The target is a BON domain-containing protein from Latescibacteria bacterium DG_63.

Target sequence: MSVEDYRINAQVRAALVRRWIDTSRLHVGTVNRVVYLNGVLCQTYRPRRDDAKDEINSMLSLIKKVEHDIKAIQGVRDVVFGLTNFKKRGGKWRVVARM

Starting nanobody, numbered sequentially along the chain: QVQLVESGGGSVQAGGSLRLSCAASGYTSAIRLYGWFRQAPGKEREGVAALNTNDGTTYYADSVKGRFTVSLDNAKNTVYLQMNSLKPEDTALYYCAASFQADDPPLSEDEYDYWGQGTQVTVSA

Structure prediction before any mutation:
Amino acid sequence: MSVEDYRINAQVRAALVRRWIDTSRLHVGTVNRVVYLNGVLCQTYRPRRDDAKDEINSMLSLIKKVEHDIKAIQGVRDVVFGLTNFKKRGGKWRVVARM
Amino acid sequence: QVQLVESGGGSVQAGGSLRLSCAASGYTSAIRLYGWFRQAPGKEREGVAALNTNDGTTYYADSVKGRFTVSLDNAKNTVYLQMNSLKPEDTALYYCAASFQADDPPLSEDEYDYWGQGTQVTVSA
């Protein structure tokens, strides 16, 4: 792992913590300035949702913000997601599991 | 997270009627769209009808407007397709589909993440 990849990886982890992401369900790796994020993307703390459709919208907002934050890290060439609760189709995020 | 099971298919003479049912289970309270699709042998699957669960808006392919009606019984988590004035060209395998989102046109198969196994409808002359 290069010094640059180590720095990027640390900044990715910090960005996830700032958004209350449960990092125990994720693997974060950086190779050749490409960030790999695998597992389940969910928060450790989340305000209660009374409406299932609001929950879906909140999840979509979260993945979009996470993607934006990671891509904004200096030196990041790309980010590759291998998530079990989200998929990306035609450039759009889709929720495929609640958790 | 959503399972869909179609029923009500069968054989009918032209001019007849059938009602298809699609029972949904799982995380059904998050469903924003239900759709009905059909595929005739050797053809691409096409959108037939759809229903938005937020406002009850319905959508129909031009080929079925005025003959088919999509509806939802929220209490039973069951969506229906009432098919009237059936024609031989309506012969196809009919699929129920569901989506948590409405990002694409409602009759586009790309909009739907969950699919049933299909039920056969055969309309004889």

None of these binders was made or tested, so all structures and binding effects are predictions.

## Variant 1: I31->T and D103->E

The binder's I31, in CDR1, grazes target K53. Its D103, in CDR3, lies against target K92, makes a backbone hydrogen bond to it and forms a salt bridge with target R94. The pair gives a loss in predicted affinity, and the starting design remains the incumbent.

T31 keeps its glancing contact, but E103 loses both bonds and only brushes K92. The longer acid probably fits poorly, though neither replacement is tried alone.

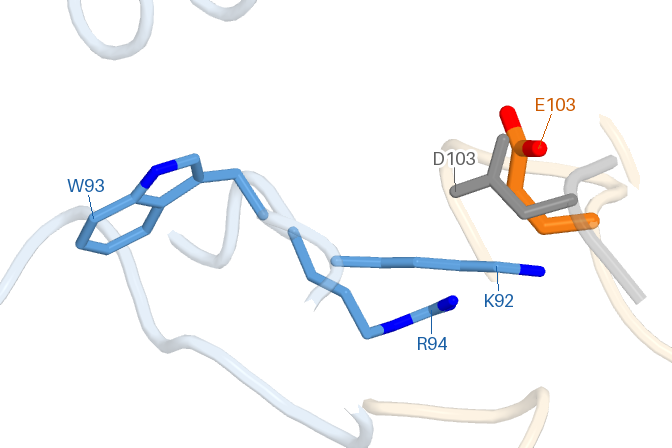
D103->E, with the old side chain gray, the new one orange, and target K92, W93 and R94 blue. Here and below, any dashes link polar atoms that lie close in one sampled model; the description keeps to bonds found in a majority of the models.

## Variant 2: D110->S

In CDR3, D110 hydrogen-bonds through its backbone to target R89. Serine here is likely about neutral for binding, and the incumbent stays. The bond survives, presumably because a main-chain contact does not need the carboxylate.

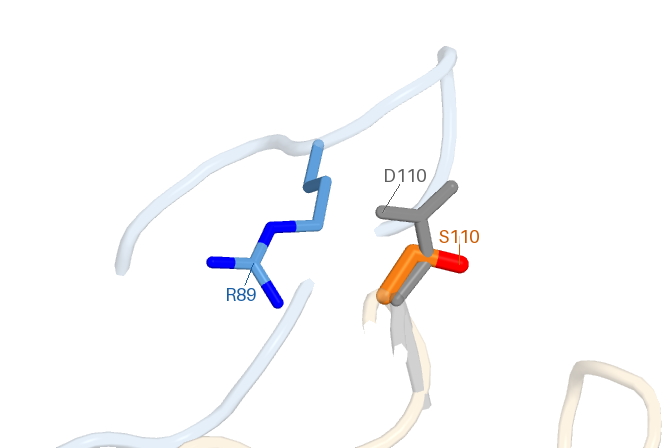
D110->S beside target R89.

## Variant 3: D113->K

The binder's D113, also in CDR3, forms salt bridges with target K87, R89 and R94. The predicted effect of lysine on binding is strongly unfavorable, so aspartate stays. The variant cannot be placed reliably on the target. A positive charge facing this basic cluster would be expected to turn attraction into repulsion.

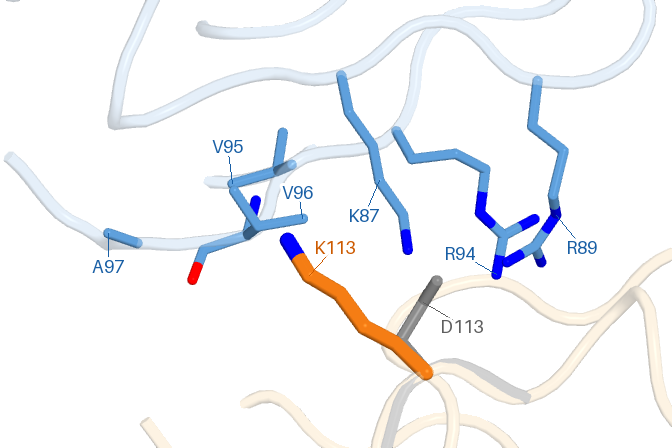
D113->K laid onto the earlier design's pose, near target K87, R89 and R94.

## Variant 4: N54->D

In CDR2, N54 rests against target K53 and hydrogen-bonds to it. Introducing aspartate raises predicted affinity, and this variant becomes the incumbent.

D54 still lies against the lysine and now forms a salt bridge with it. Aspartate has nearly the shape of asparagine, so it probably adds charge attraction without disturbing the fit.

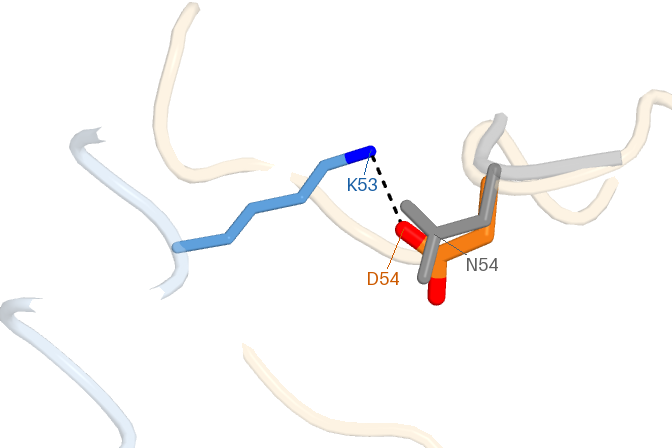
N54->D beside target K53.

## Variant 5: S29->H, A30->G and D54->E

In CDR1, S29 skims target A52 and K53, while A30 sits against target A52 and I56. The binder's D54 pairs with K53. Carrying all three replacements, the binder forms a much weaker modelled interaction than the incumbent, which stands.

No dependable binding geometry emerges. Glycine removes a packing methyl and loosens the backbone, and glutamate may overshoot the lysine, but their effects cannot be separated from each other or from the histidine's.

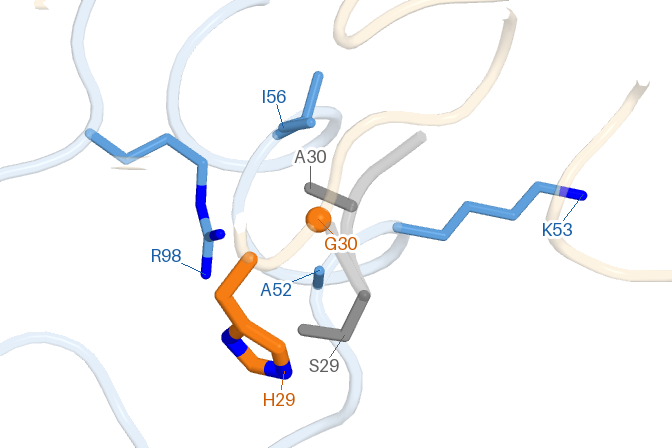
A30->G and S29->H near target A52, K53, I56 and R98.

## Variant 6: Y27->D and Y114->F

Y27 in CDR1 leans on target A52 and R98 and hydrogen-bonds to target E55. Y114 in CDR3 hydrogen-bonds to the backbone of target V96. The result is a gain in predicted affinity, and both replacements enter the incumbent.

D27 forms a salt bridge with R98, and F114 makes nonpolar contact with V96. The binder's Q1 gains a main-chain hydrogen bond with V96, while its F100 and D113 settle against target V96 and R94 respectively. Its A30 loses contact with A52. Either the new charge pair or the closer fit around V96 could explain the gain.

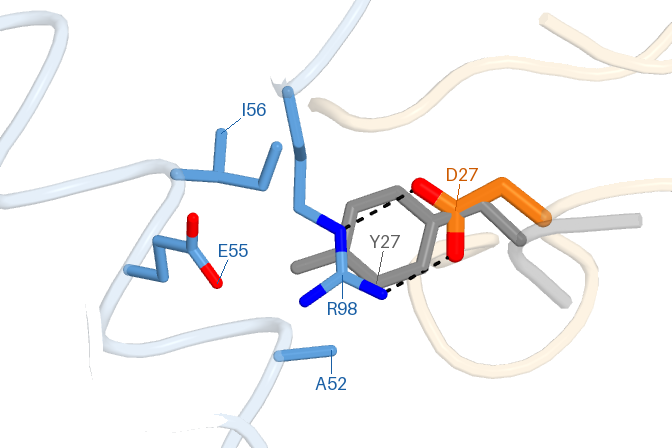
Y27->D among target A52, E55, I56 and R98.

## Variant 7: S99->T

S99 in CDR3 hydrogen-bonds to target R94. Relative to the incumbent, threonine is likely detrimental to binding, and it is not kept. The hydrogen bond persists, so the contacts do not explain the loss.

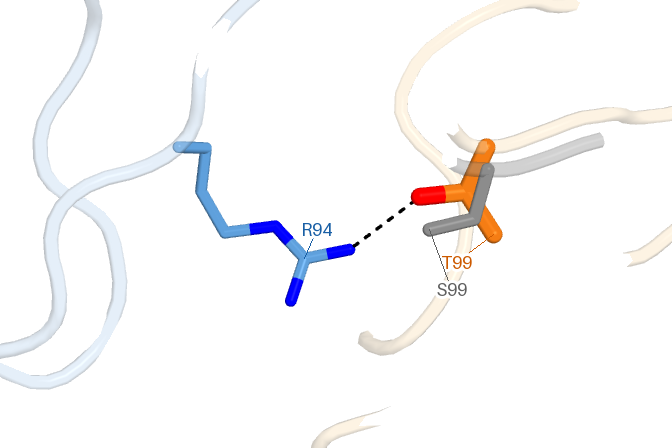
S99->T beside target R94.

## Variant 8: S29->R, E111->D and Y112->E

The binder's S29 lightly touches target A52, K53 and R98. In CDR3, E111 makes a backbone hydrogen bond and a salt bridge to target R94, and Y112 bonds through its backbone to target R89. The computed effect on binding is favorable, and all three are carried forward.

R29 hydrogen-bonds to the backbone of target R49, although it approaches the like charge of R98. D111 and E112 keep their backbone bonds, but the salt bridge from position 111 goes. Elsewhere, binder R32 gains a hydrogen bond to target N57, and binder D110 closes against R89. These additions may outweigh the costs, but no single replacement can take the credit.

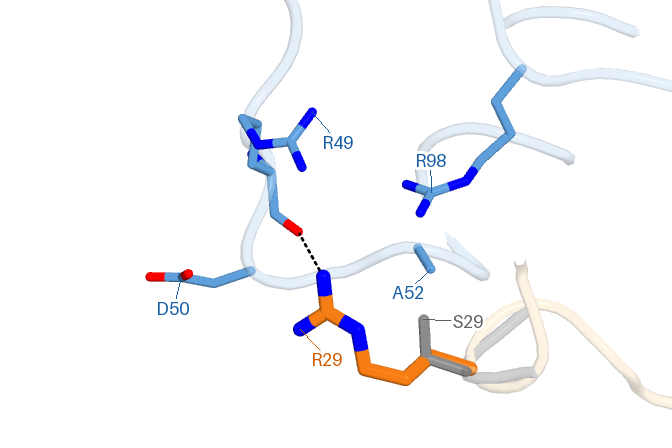
S29->R near target R49, D50, A52 and R98.

## Variant 9: R29->S, F100->G and D104->N

The binder's R29 bonds to the backbone of target R49. In CDR3, F100 nestles against target I56, V95 and V96, and D104 grazes target K92. Introducing the three replacements sharply lowers predicted affinity, and none is kept.

The bound arrangement is too uncertain to read. My main suspect is the loss of the phenyl ring, which spans hydrophobic residues on the target's helix and strand, but that replacement is not isolated.

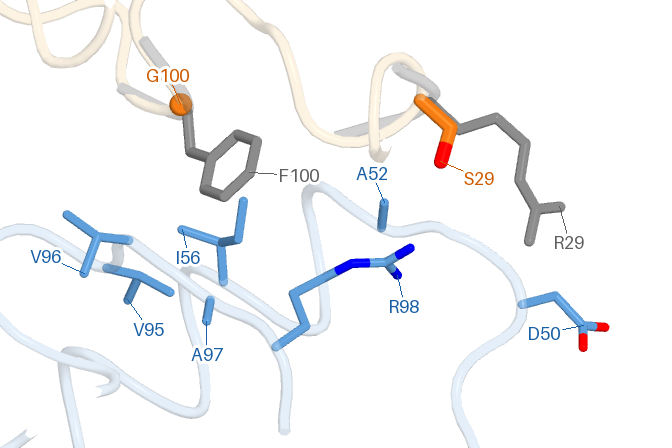
R29->S and F100->G, with target A52, I56, V95, V96 and R98.

## Variant 10: D27->Y, Q101->S and P105->G

The binder's D27 pairs with target R98. In CDR3, Q101 lies against target L60 and R94 and hydrogen-bonds to the backbone of target W93 and V95, while P105 has no lasting target contact. With these replacements, the modelled interaction is far weaker, so the incumbent stays.

Y27 recovers its earlier contacts at the expense of the salt bridge, and S101 only brushes R94. Binder Q1 also loses its bond to target V96, and binder D113 its bridge to target R89. Serine is probably too short to do glutamine's job, though the other replacements may contribute.

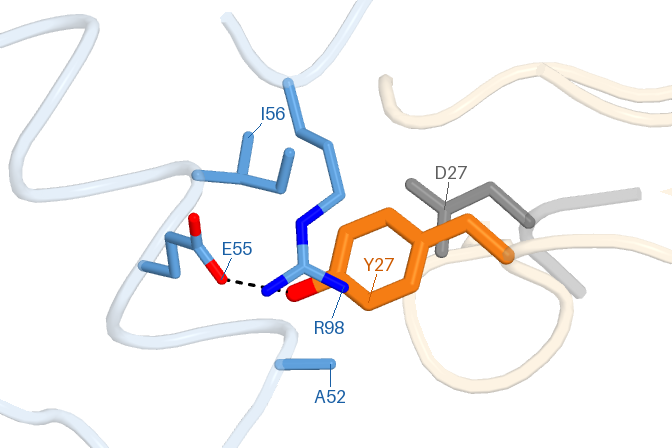
D27->Y among target A52, E55, I56 and R98.

## Variant 11: E112->Y

The binder's E112 bonds through its backbone to target R89. Restoring tyrosine gives roughly equal predicted affinity, and the incumbent keeps glutamate.

The bond remains, and binder R29 is no longer close to target R98. This suggests that the acid at 112 contributed little to the gain in variant 8.

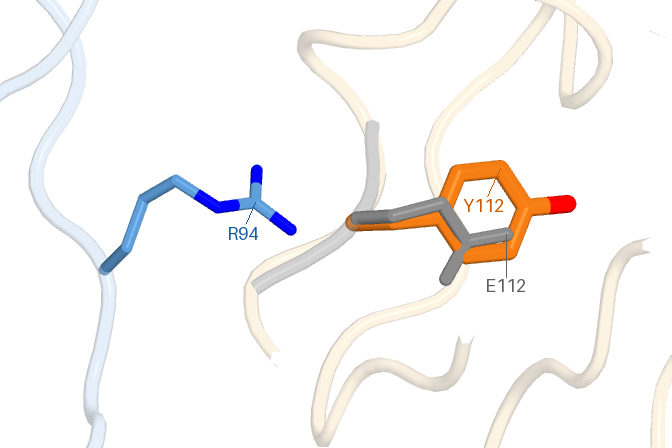
E112->Y with target R94.

## Variant 12: D111->L and F114->H

The binder's D111 makes a backbone bond to target R94, and its F114 rests on target V96. The pair is likely very detrimental to binding and is dropped.

L111 keeps the bond, but H114 scarcely reaches V96, and binder Q1 loses its bond there. CDR1 contacts around target R98 also shift. Poorer hydrophobic packing and the removal of an acid near R94 are both plausible causes.

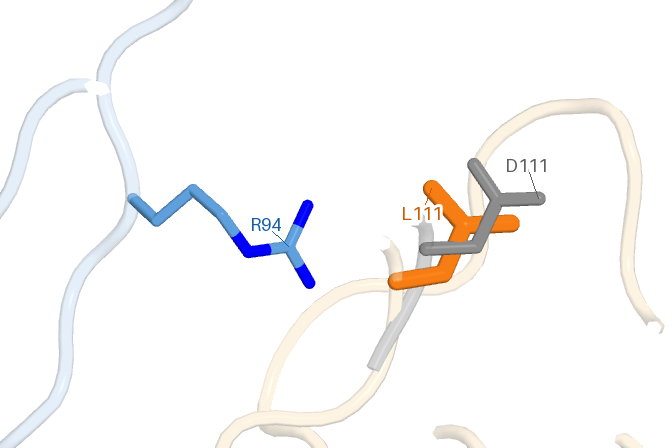
D111->L beside target R94.

## Variant 13: R32->M and D113->F

R32 in CDR1 lies along target K53 and hydrogen-bonds to its backbone and to target N57. The binder's D113 forms salt bridges with target R89 and R94 and sits against R94 and V96. The predicted effect on binding is strongly unfavorable, leaving the incumbent in place.

There is no trustworthy model of this complex. Neither new side chain can reproduce the old polar bonds, which probably explains the loss.

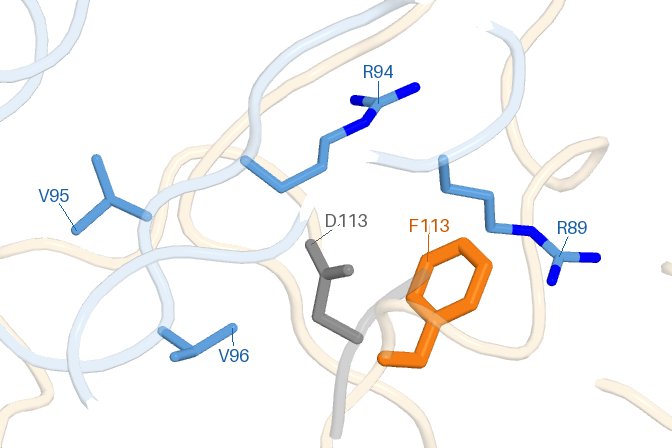
D113->F among target R89, R94, V95 and V96.

## Variant 14: D113->S

Here the binder's D113, partner of target R89 and R94, changes alone. Introducing serine greatly decreases predicted affinity, so aspartate is retained.

S113 only skims target R94, V95 and V96, and binder D110 and E112 lose their backbone bonds to R89. Since a small neutral residue also fares badly, bulk or repulsion need not be the whole explanation for lysine and phenylalanine. The carboxylate itself seems necessary, perhaps holding R89 in place for its neighbors.

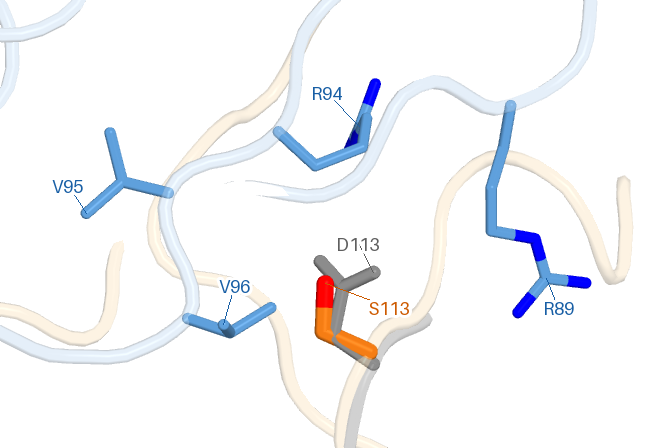
D113->S among target R89, R94, V95 and V96.

## Variant 15: A30->I and F100->I

The binder's A30 and F100 both contact target I56, and F100 also covers target V95 and V96. Carrying both isoleucines, the binder is predicted to bind far more weakly than the incumbent, which stands.

Its position on the target is unresolved. Isoleucine preserves hydrophobicity, so shape is the likelier problem: too much bulk at 30, a branched chain in place of a flat ring at 100, or both.

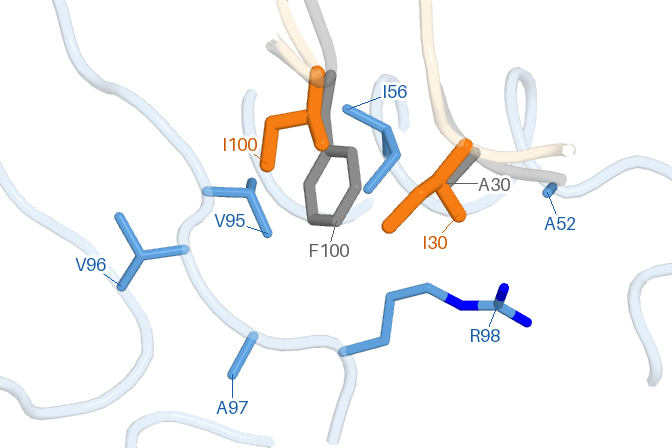
F100->I and A30->I, with target A52, I56, V95, V96 and R98.

## Variant 16: A30->L

The methyl of binder A30 sits against target I56. Leucine is likely highly detrimental to binding and is not adopted.

L30 contacts target A52 and R98 instead of I56. Binder D27 loses its salt bridge to R98, while binder R32 and T53 lose hydrogen bonds to target N57 and K53 respectively. The larger side chain appears to displace its surroundings. The glycine and isoleucine variants, though confounded, are consistent with a site sized for alanine.

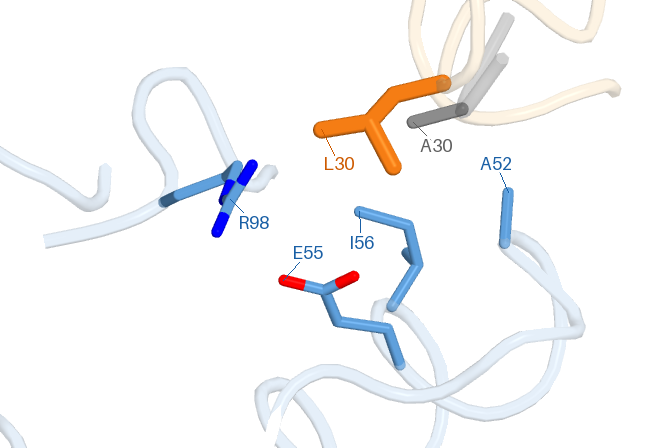
A30->L among target A52, E55, I56 and R98.

## What the predictions favor

The best design is variant 8, carrying Y27->D, S29->R, N54->D, E111->D, Y112->E and Y114->F. Its complex is confidently modelled, and its predicted binding is far better than the starting nanobody's.

Final sequence: QVQLVESGGGSVQAGGSLRLSCAASGDTRAIRLYGWFRQAPGKEREGVAALNTDDGTTYYADSVKGRFTVSLDNAKNTVYLQMNSLKPEDTALYYCAASFQADDPPLSEDDEDFWGQGTQVTVSA

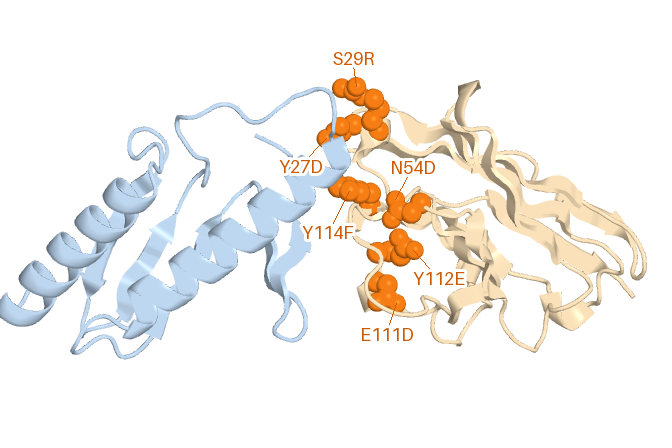
The final complex, with the target pale blue, the binder pale orange and side chains that differ from the start as orange spheres.

The predictions favor acids placed directly against this target's basic side chains. The clearest cases are binder D113 at target R89 and R94, and binder D54 at target K53. Binder D27 at target R98 fits the pattern but, like binder R29, was never changed alone. Charge matters little in the replacements tried at binder 110 and 112, which bond through the backbone.

They also favor a close nonpolar fit over target I56, V95 and V96, supplied by binder A30, F100 and F114, with binder Q101 long enough to hydrogen-bond to the target strand. The evidence for the latter three comes from combined replacements. The changes to avoid are removing the acid at 113, enlarging A30, putting threonine at 99 and, less certainly, lengthening D103, shortening Q101 or giving up either phenylalanine.